The target was a PqqD family protein from Streptomycetaceae: MLTVAPGVHHAHVGGQTAILNVGTGRWVMLDPAASRIWQAIVLRGGVEGLAEEIAIPSGADTAAVHRAIGAAVNGMVDRGLLTDPGALRVRRPWRRKGGGR

The starting antibody Fv, numbered sequentially along its heavy chain (HC) and light chain (LC), was: VH: EVQLVQSGAEVKKPGESLKISCKGSGYNFSRFWVGWVRQMPGKGLEWMGIINPNNGYTRYSPSFQGQVTISADKSISTAYLQWSSLKASDTAMYYCARRDYFSYTLDFWGQGTLVTVSS VL: DIVMTQSPDSLAVSLGERATINCKSSQSLLTSNPRNQYLAWYQQKPGQPPKLLIYWGHYRASGVPDRFSGSGSGTDFTLTISSLQAEDVAVYYCQQVRRYTATFGQGTKVEIK

Folding the sequences together gives this model.
């Protein structure tokens, strides 16, 4: 499951997404298309069906939109904005006295 | 251009150990899962397992759990498949492949490593 | 685990004729969007690694000719080659792609009759 990478913060601003990487000090404003992909991942848990949601109203070629979404998703991972650790996202029970975080 | 380059063919005897490698380039290696697939001579594809090179988390097929070790060294962009004691039945072609985050498929494959184990 | 079963194990088809390969999963492969399935198809020619043909049950991967099509839903899936060409002689595999588990069908060999 893709999640926001450690040290990466995001906010919804004016219908778009601002992303800050605290580790690098870099930020980016996602354009509306990229923001929609980001929001589908972060808020909806994936991009299944997103190509059709974009392509049908706009009359765009669904196959081309699929390729664009695929490139964007893999690019966000490649740039370290999203991650899939594979480890269980288990809430860590408190096991240390006085703050083990 | 994404590439996965595997180590060369191996000829081994039963009981010997072996570690074969898969080196990725053209992308941030540690950020993509690497899967391993076995193909015995004349047989089909068998999913062996997968690793996240960044944190070392692995998931094995039940048929391969305890039979092989999947590991990675992200500092050299390399994943490994390892046996502590080879059997003749380990004779096969072994592929590594990168998992795509959009389609969940194996989108880039190594060229394969042929392992032959015979007395 | 999800078991993937293909049929037939092999088939021979005349050039230009339709080839049909079936794949059945032991569990539903529906995603949250019922149009899309956790199912892929691969082609493997002798001496080569597998090549992705179809993802999410019915979308062709980049560069795959339109004579290849995927269909089916839930547990029953079909790969169709509408007009078999000489270069389509290969073994074809279905694969389920739910999360990190990625089991393959046993394969279907396609030959020219």
């Amino acid at each position: 499951m893709l999640t926001v990478a450690p040290g990466v913060h995001h906010a919804h601003v004016g219908g778009q997404t601002a992303i800050l990487n605290v580790g690098t000090g870099r930020w980016v404003m996602l354009d509306p298309a990229a923001s929609r992909i980001w929001q589908a991942i972060v808020l909806r848990g994936g991009v299944e069906g997103l190509a059709e949601e974009i392509a049908i109203p706009s009359g765009a070629d669904t196959a081309a939109v699929h390729r664009a979404i695929g490139a964007a998703v893999n690019g966000m991972v490649d740039r370290g904005l999203l991650t899939d650790p594979g480890a269980l996202r288990v809430r860590r029970p408190w096991r240390r006295k006085g703050g083990g975080r | 251009e994404v590439q996965l380059v595997q180590s060369g063919a191996e000829v081994k005897k039963p009981g010997e150990s072996l570690k074969i490698s898969c080196k990725g380039s053209g992308y941030n290696f540690s950020r993509f899962w690497v899967g391993w697939v076995r193909q015995m001579p004349g047989k089909g594809l068998e999913w062996m397992g997968i690793i996240n090179p960044n944190n070392g988390y692995t998931r094995y097929s039940p048929s391969f759990q305890g039979q092989v070790t999947i590991s990675a060294d992200k500092s050299i962009s390399t994943a490994y498949l390892q046996w502590s004691s080879l059997k003749a039945s380990d004779t096969a072609m072994y592929y590594c492949a990168r998992r795509d985050y959009f389609s969940y498929t194996l989108d880039f494959w190594g060229q394969g490593t042929l392992v032959t184990v015979s007395s | 685990d999800i078991v993937m079963t293909q049929s037939p194990d092999s088939l021979a088809v005349s050039l230009g004729e339709r080839a049909t390969i079936n794949c059945k999963s032991s569990q539903s492969l529906l995603t949250s969007n019922p149009r899309n399935q956790y199912l892929a198809w691969y082609q493997q020619k002798p001496g080569q690694p597998p090549k992705l043909l179809i993802y999410w049950g019915h979308y062709r991967a980049s560069g795959v000719p339109d004579r290849f099509s995927g269909s089916g839903s839930g547990t029953d899936f079909t790969l169709t080659i509408s007009s078999l060409q000489a270069e389509d002689v290969a073994v074809y595999y279905c694969q389920q792609v739910r999360r990190y588990t990625a089991t393959f069908g046993q394969g279907t060999k396609v030959e020219i009759k």

All structures and binding outcomes were computed rather than measured, reflecting a prediction of each variant's interface.

The first candidate combined HC Phe32 to Leu, HC Tyr101 to Lys and HC Phe102 to Leu, and was predicted to be severely damaging. In the baseline, these rings had rested against target residues including Val77, Leu2 and Ile69, respectively. The variant could not be placed reliably, which suggested that the aromatic packing mattered without showing which ring mattered most.

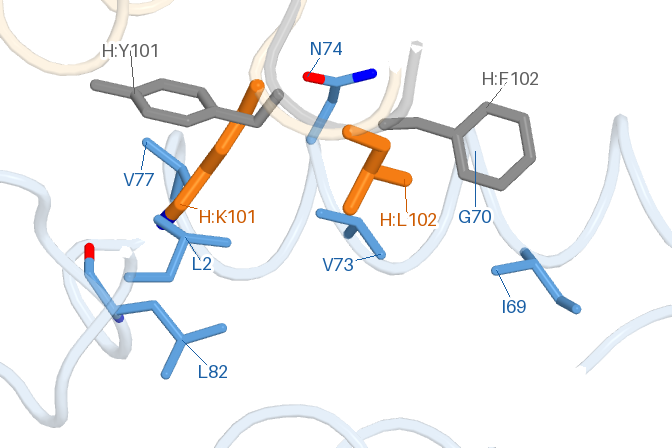
HC Tyr101 to Lys and HC Phe102 to Leu are overlaid on the baseline pose, with old side chains gray, new ones orange, and target residues including Leu2, Ile69 and Val77 blue. Here and below, any dashes link polar atoms that lie close in one sampled model; the description keeps to bonds found in a majority of the models.

With HC Asp100 to Trp, the modelled interface deteriorated sharply. The aspartate, in the third heavy-chain loop, had hydrogen bonded to target Asn74. No dependable binding arrangement emerged, perhaps because the bulky indole could not fit where a short polar group had sat.

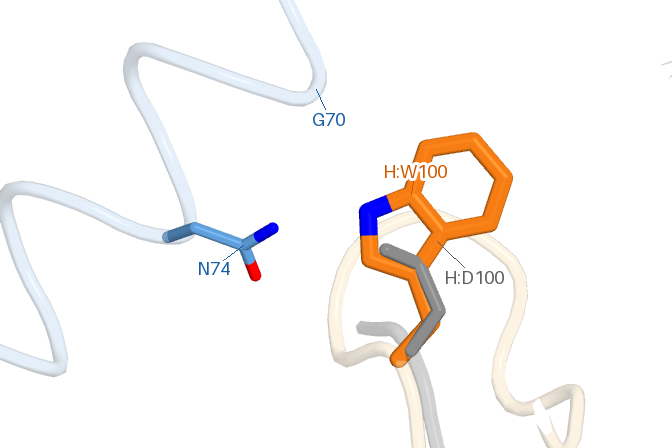
HC Asp100 to Trp is shown beside target Gly70 and Asn74.

HC Arg31 to Pro, HC Phe32 to Ile and LC Tyr55 to Leu together came out far behind in the prediction. The original HC residues had lain against target Val77 and Asp78, while the LC framework tyrosine had hydrogen bonded to target His66. The new contacts were uncertain, and no single change could be blamed.

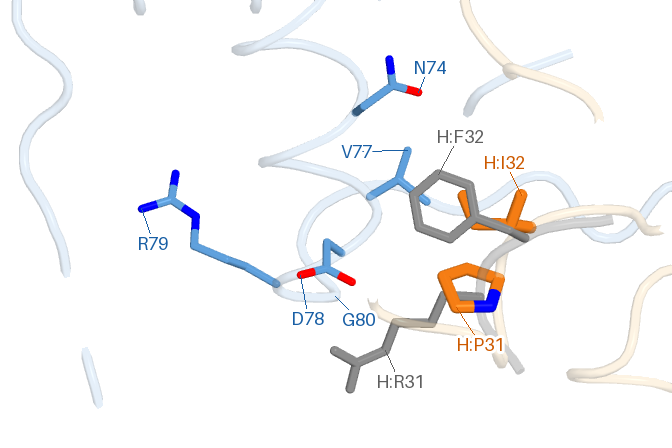
HC Arg31 to Pro and HC Phe32 to Ile are superimposed on the baseline pose near target Asn74, Val77 and Asp78.

A candidate carrying HC Asn28 to Trp, HC Tyr57 to Arg and LC Tyr59 to Leu was much less likely to bind, by the model. HC Asn28 had hydrogen bonded to target Asp78, HC Tyr57 had covered target Gly86 and Ala87, and LC Tyr59 had bonded to target Glu52 and His66. Altering these separate patches at once left no trustworthy structure to interpret.

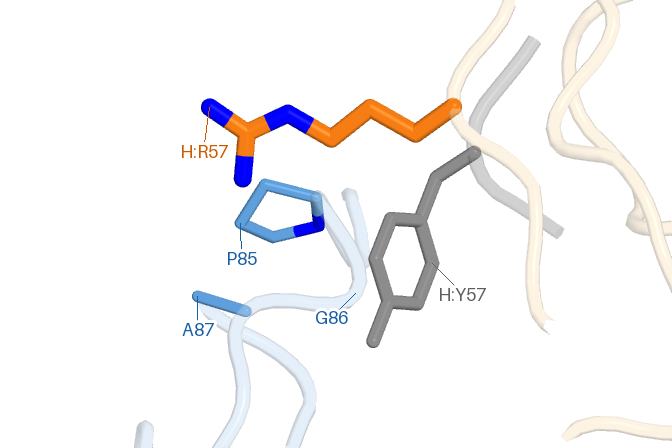
HC Tyr57 to Arg appears with target Pro85, Gly86 and Ala87.

Combining HC Tyr27 to Glu, HC Tyr57 to Phe and LC Tyr38 to Phe was predicted to be damaging. Both phenylalanines preserved the earlier contacts, but the glutamate lost the tyrosine's faint touch on target Asp78. Backbone hydrogen bonds from HC Asn28 to target Asp78 and from HC Tyr101 to target Asn74 also disappeared. Repulsion between the glutamate and target Asp78 was a plausible cause, though never isolated.

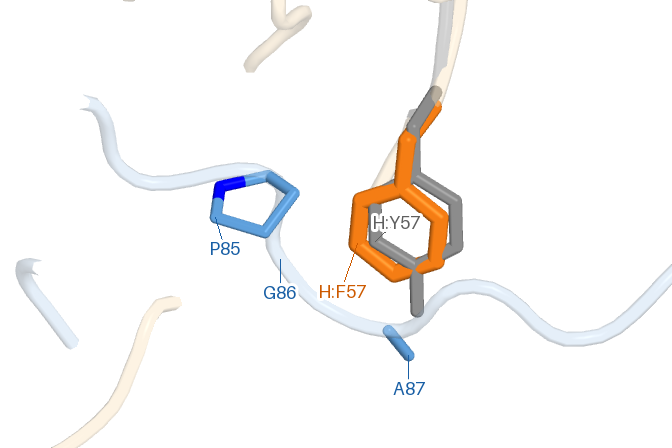
HC Tyr57 to Phe is drawn beside target Pro85, Gly86 and Ala87.

HC Phe32 to Asp, made alone, fell far behind the baseline in the prediction. The ring had packed against target Asn74, Val77 and Asp78, and the variant found no convincing placement. A small carboxylate probably sacrificed that packing while bringing negative charge toward an acidic neighbour.

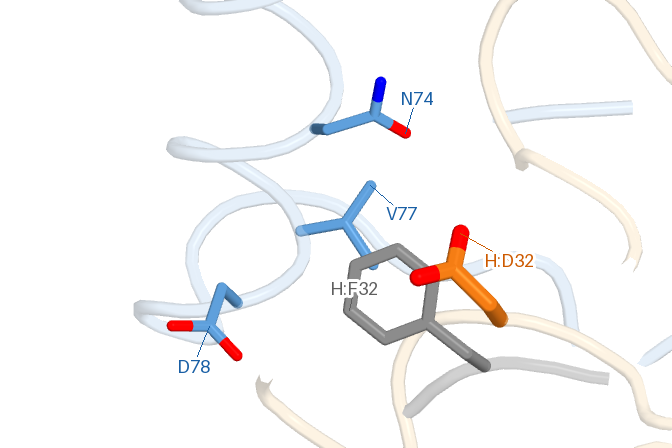
HC Phe32 to Asp is laid onto the baseline pose with target Asn74, Val77 and Asp78.

HC Asp100 to Asn was predicted to be tolerated, with no clear gain, and was not kept. The amide maintained the hydrogen bond to target Asn74, although LC Tyr100 lost its bond to target Asp84. The negative charge at HC position 100 therefore seemed dispensable.

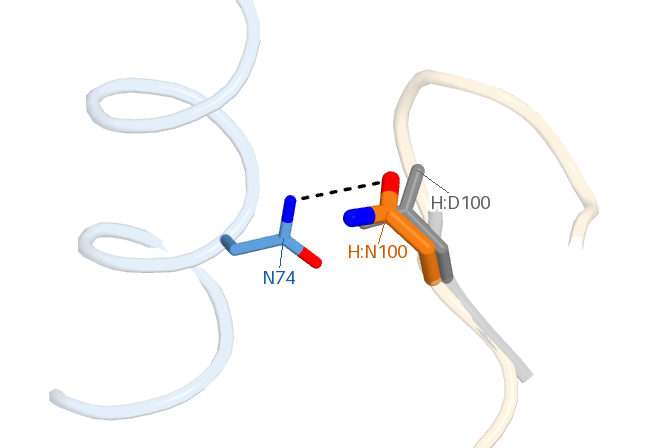
HC Asp100 to Asn is shown with target Asn74.

Changing HC Asp100 to Leu made binding less likely, by the model. Leucine only grazed target Asn74 and could not hydrogen bond through its side chain. New packing between LC Tyr59 and target Ala63 did not compensate. Taken with the tryptophan and asparagine results, this pointed to a need for a compact polar residue.

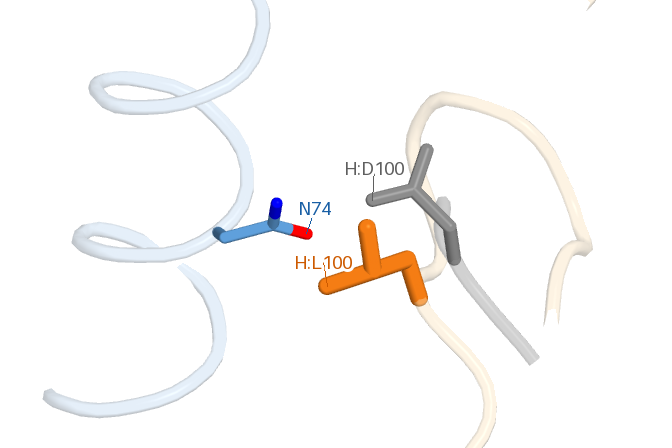
HC Asp100 to Leu is shown with target Asn74.

LC Arg35 to Val left the prediction essentially level, so the starting design remained the baseline. The arginine's salt bridge to target Glu52 vanished, valine made no lasting contact, and LC Tyr55 lost its hydrogen bond to target His66. The salt bridge apparently contributed little, as often happens when water competes for charged groups.

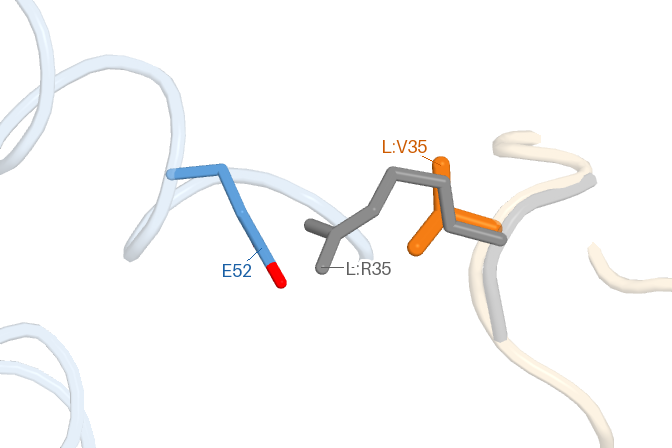
LC Arg35 to Val appears alongside target Glu52.

With HC Phe32 to Trp, the modelled interface improved, and this candidate became the baseline. Tryptophan retained the packing against target Asn74 and Val77 and added a hydrogen bond to target Asp78. An indole offers both a broad face and an NH donor, which likely suited this partly nonpolar, partly acidic patch. Elsewhere, target Glu52 gained a hydrogen bond from LC Asn36 and lost its packing with LC Arg35.

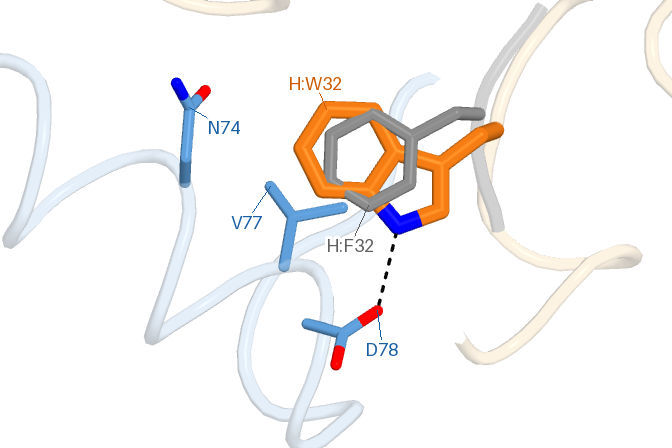
HC Phe32 to Trp is drawn with target Asn74, Val77 and Asp78.

LC Asn33 to Tyr was predicted to be advantageous and was carried forward. In the first light-chain loop, asparagine had reached only target Gly49, whereas tyrosine also lay against target Glu48 and Glu52. Because glycine has no side chain, it may have left room for the ring to settle between the glutamates.

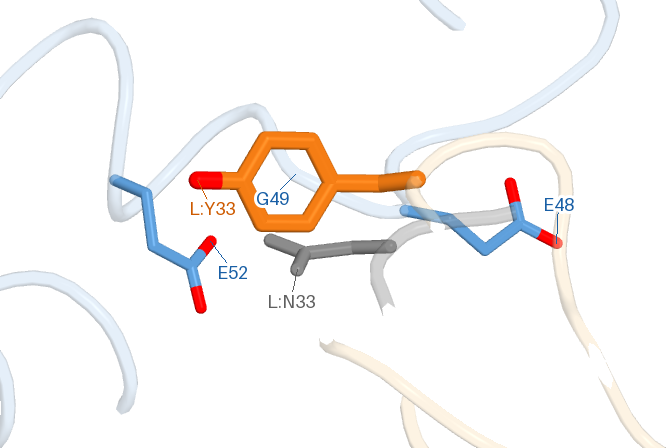
LC Asn33 to Tyr is shown beside target Glu48, Gly49 and Glu52.

HC Asn52 to Tyr, HC Asp107 to Ala and LC Tyr55 to Asn together came out ahead in the prediction, and all entered the baseline. HC position 52 traded a hydrogen bond to the backbone of target Asp84 for packing on target Ala87. LC Asn55 bonded to target His66 without the former ring packing, and HC position 107 had no persistent target contact before or after. New contacts included HC Phe102 against target Val73 and LC Ser32 bonding to target Glu48, while HC Arg31 parted from target Val77. The benefit could not be assigned to any one change.

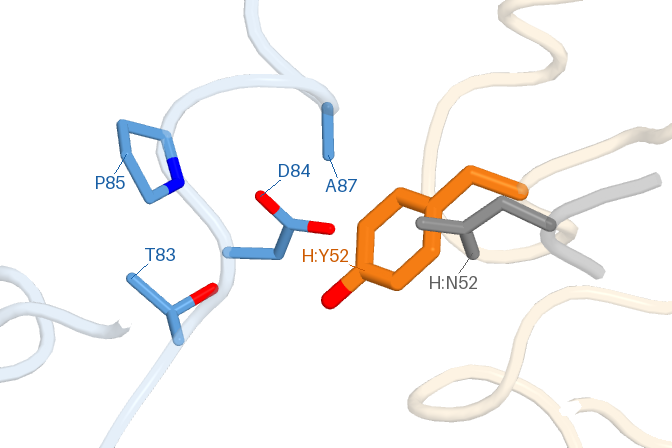
HC Asn52 to Tyr appears with target Thr83, Asp84, Pro85 and Ala87.

A candidate with HC Phe102 to Val, LC Tyr59 to Lys and LC Val97 to Tyr was far less likely to bind, by the model. HC Phe102 had nestled among target Val47, His66, Ile69, Gly70 and Val73. LC Tyr59 had lined the target helix at Thr62, Ala63 and His66, and the LC Val97 backbone had bonded to target Arg101. The variant's position was too uncertain to show which disturbance counted.

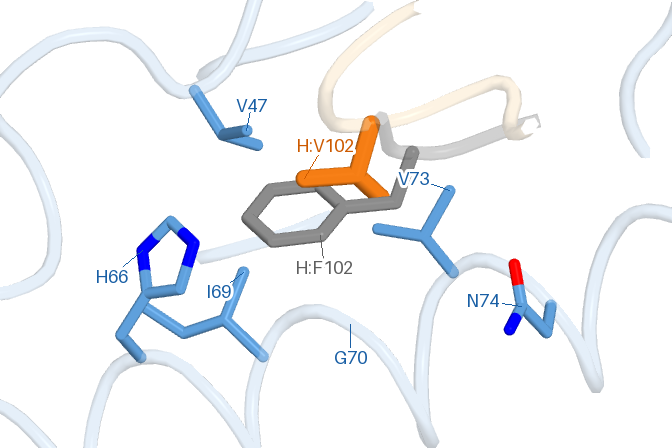
HC Phe102 to Val is drawn among target Val47, His66, Ile69, Gly70 and Val73.

HC Tyr101 to Ile was predicted to be strongly damaging. Isoleucine still touched target Leu2, Val77 and Asp84, and even reached target Thr83. However, its backbone no longer bonded to target Asn74, and HC Asn28 lost some hydrogen bonding to target Asp78. A beta-branched residue may have displaced the loop backbone, so that hydrophobic contact alone could not replace tyrosine.

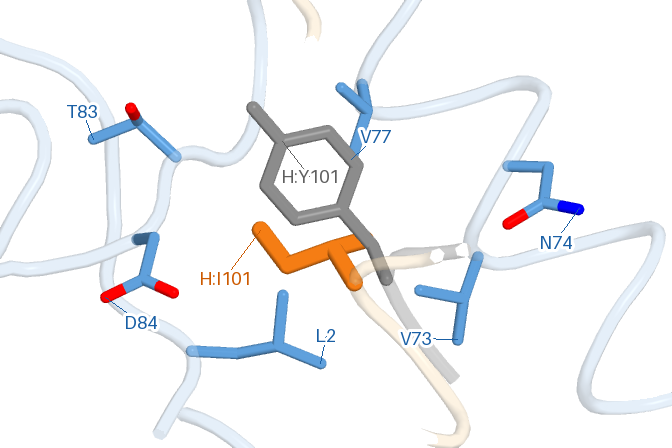
HC Tyr101 to Ile is shown with target Leu2, Asn74, Val77, Thr83 and Asp84.

After LC Asn36 to Gly, the modelled interface deteriorated. The hydrogen bond to target Glu52 was gone, the binder shifted, and LC Thr31 came away from target Glu48. Either the missing amide or glycine's added flexibility could have loosened this loop.

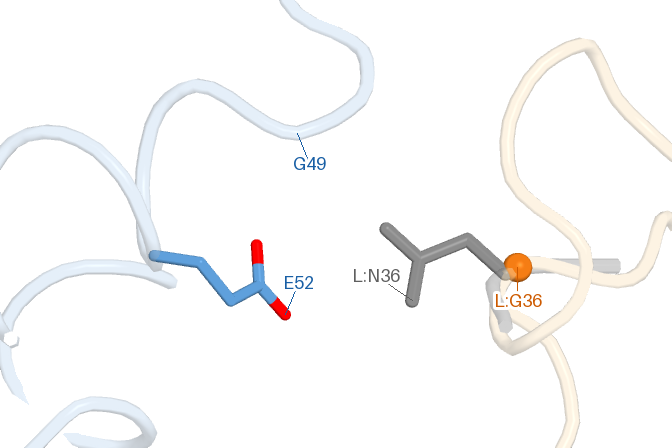
LC Asn36 to Gly appears near target Gly49 and Glu52.

HC Trp32 to Thr came out behind in the prediction. Where tryptophan had packed against target Asn74 and Asp78 and bonded to the latter, threonine merely brushed the aspartate. The binder moved, and HC Asn28 and HC Arg31 also lost hydrogen bonds to that residue, suggesting that the large ring had helped position its neighbours.

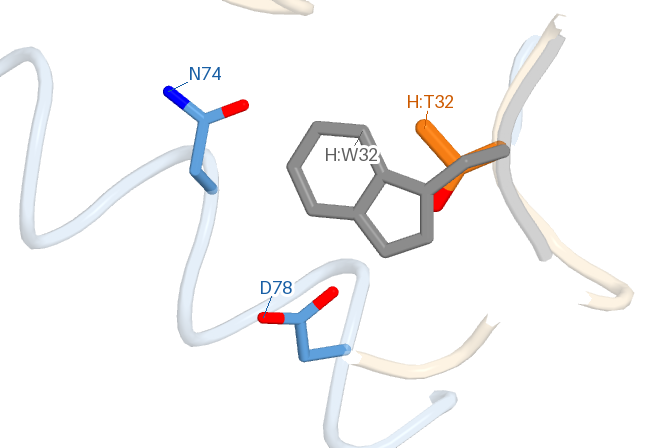
HC Trp32 to Thr is drawn beside target Asn74 and Asp78.

HC Phe102 to Ser caused a steep decline in the modelled interface. Of the largely hydrophobic target patch that phenylalanine had covered, serine reached only Val73. Hydrogen bonds from HC Tyr101 to target Asn74 and from LC Asn36 to target Glu52 were also lost. The ring thus appeared to be an anchor supporting contacts on both chains.

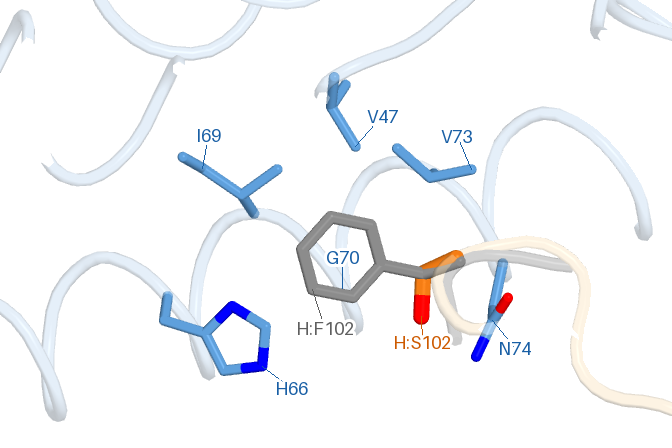
HC Phe102 to Ser is shown among target Val47, His66, Ile69, Gly70 and Val73.

HC Tyr52 to His was predicted to be roughly neutral and was not adopted. Histidine lay against target Ala87 as tyrosine had, while HC Trp33 gained packing on target Asp84 and HC Asn55 gained contacts with target Ala87 and Arg89. Either ring seemed sufficient to cover the small alanine.

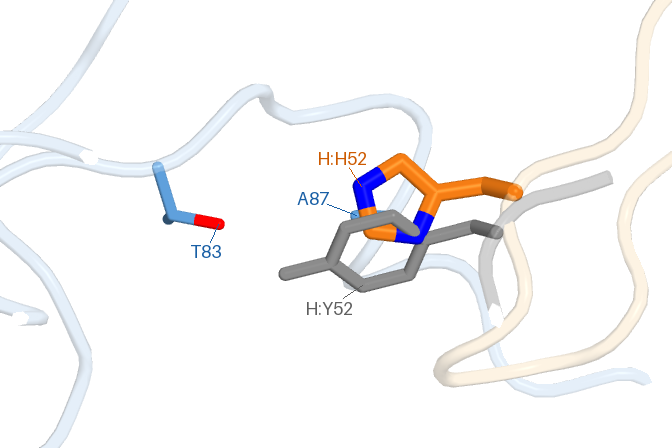
HC Tyr52 to His appears with target Thr83 and Ala87.

The best design carried HC Phe32 to Trp, HC Asn52 to Tyr, HC Asp107 to Ala, LC Asn33 to Tyr and LC Tyr55 to Asn. It came out far ahead of the start in the prediction, with a confidently modelled interface.

Its sequence was: VH: EVQLVQSGAEVKKPGESLKISCKGSGYNFSRWWVGWVRQMPGKGLEWMGIIYPNNGYTRYSPSFQGQVTISADKSISTAYLQWSSLKASDTAMYYCARRDYFSYTLAFWGQGTLVTVSS VL: DIVMTQSPDSLAVSLGERATINCKSSQSLLTSYPRNQYLAWYQQKPGQPPKLLINWGHYRASGVPDRFSGSGSGTDFTLTISSLQAEDVAVYYCQQVRRYTATFGQGTKVEIK

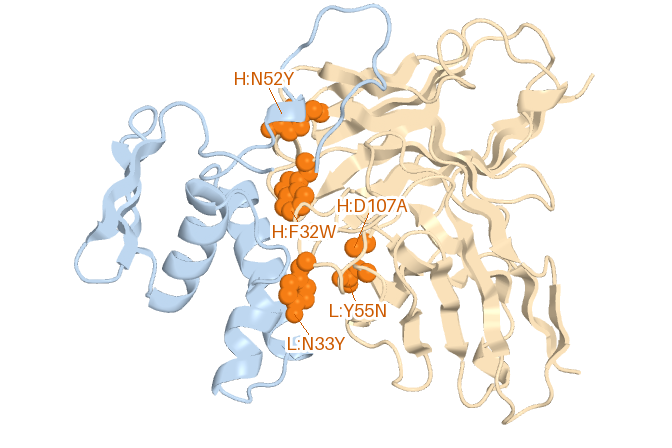
The whole final complex shows the target in pale blue and the binder in pale orange, with side chains that differ from the start as orange spheres.

Overall, the predictions favored an aromatic core against the target helix running through His66 to Asp78. It comprised HC Phe102 on the hydrophobic patch around target Ile69, HC Tyr101 beside target Leu2 and Val77, and a large ring at HC position 32, preferably a tryptophan bonding to target Asp78. They also favored a compact hydrogen-bonding residue, Asp or Asn, at HC position 100 facing target Asn74. Along the acidic target stretch from Glu48 to Glu52, ring packing from LC Tyr33 and an amide at LC Asn36 were preferred, while the LC Arg35 salt bridge was dispensable. HC position 52 accepted either Tyr or His. By the model, the changes to avoid were replacing core rings with aliphatic or small polar side chains, putting a carboxylate at HC position 32 or a hydrophobic residue at HC position 100, and removing the side chain of LC Asn36.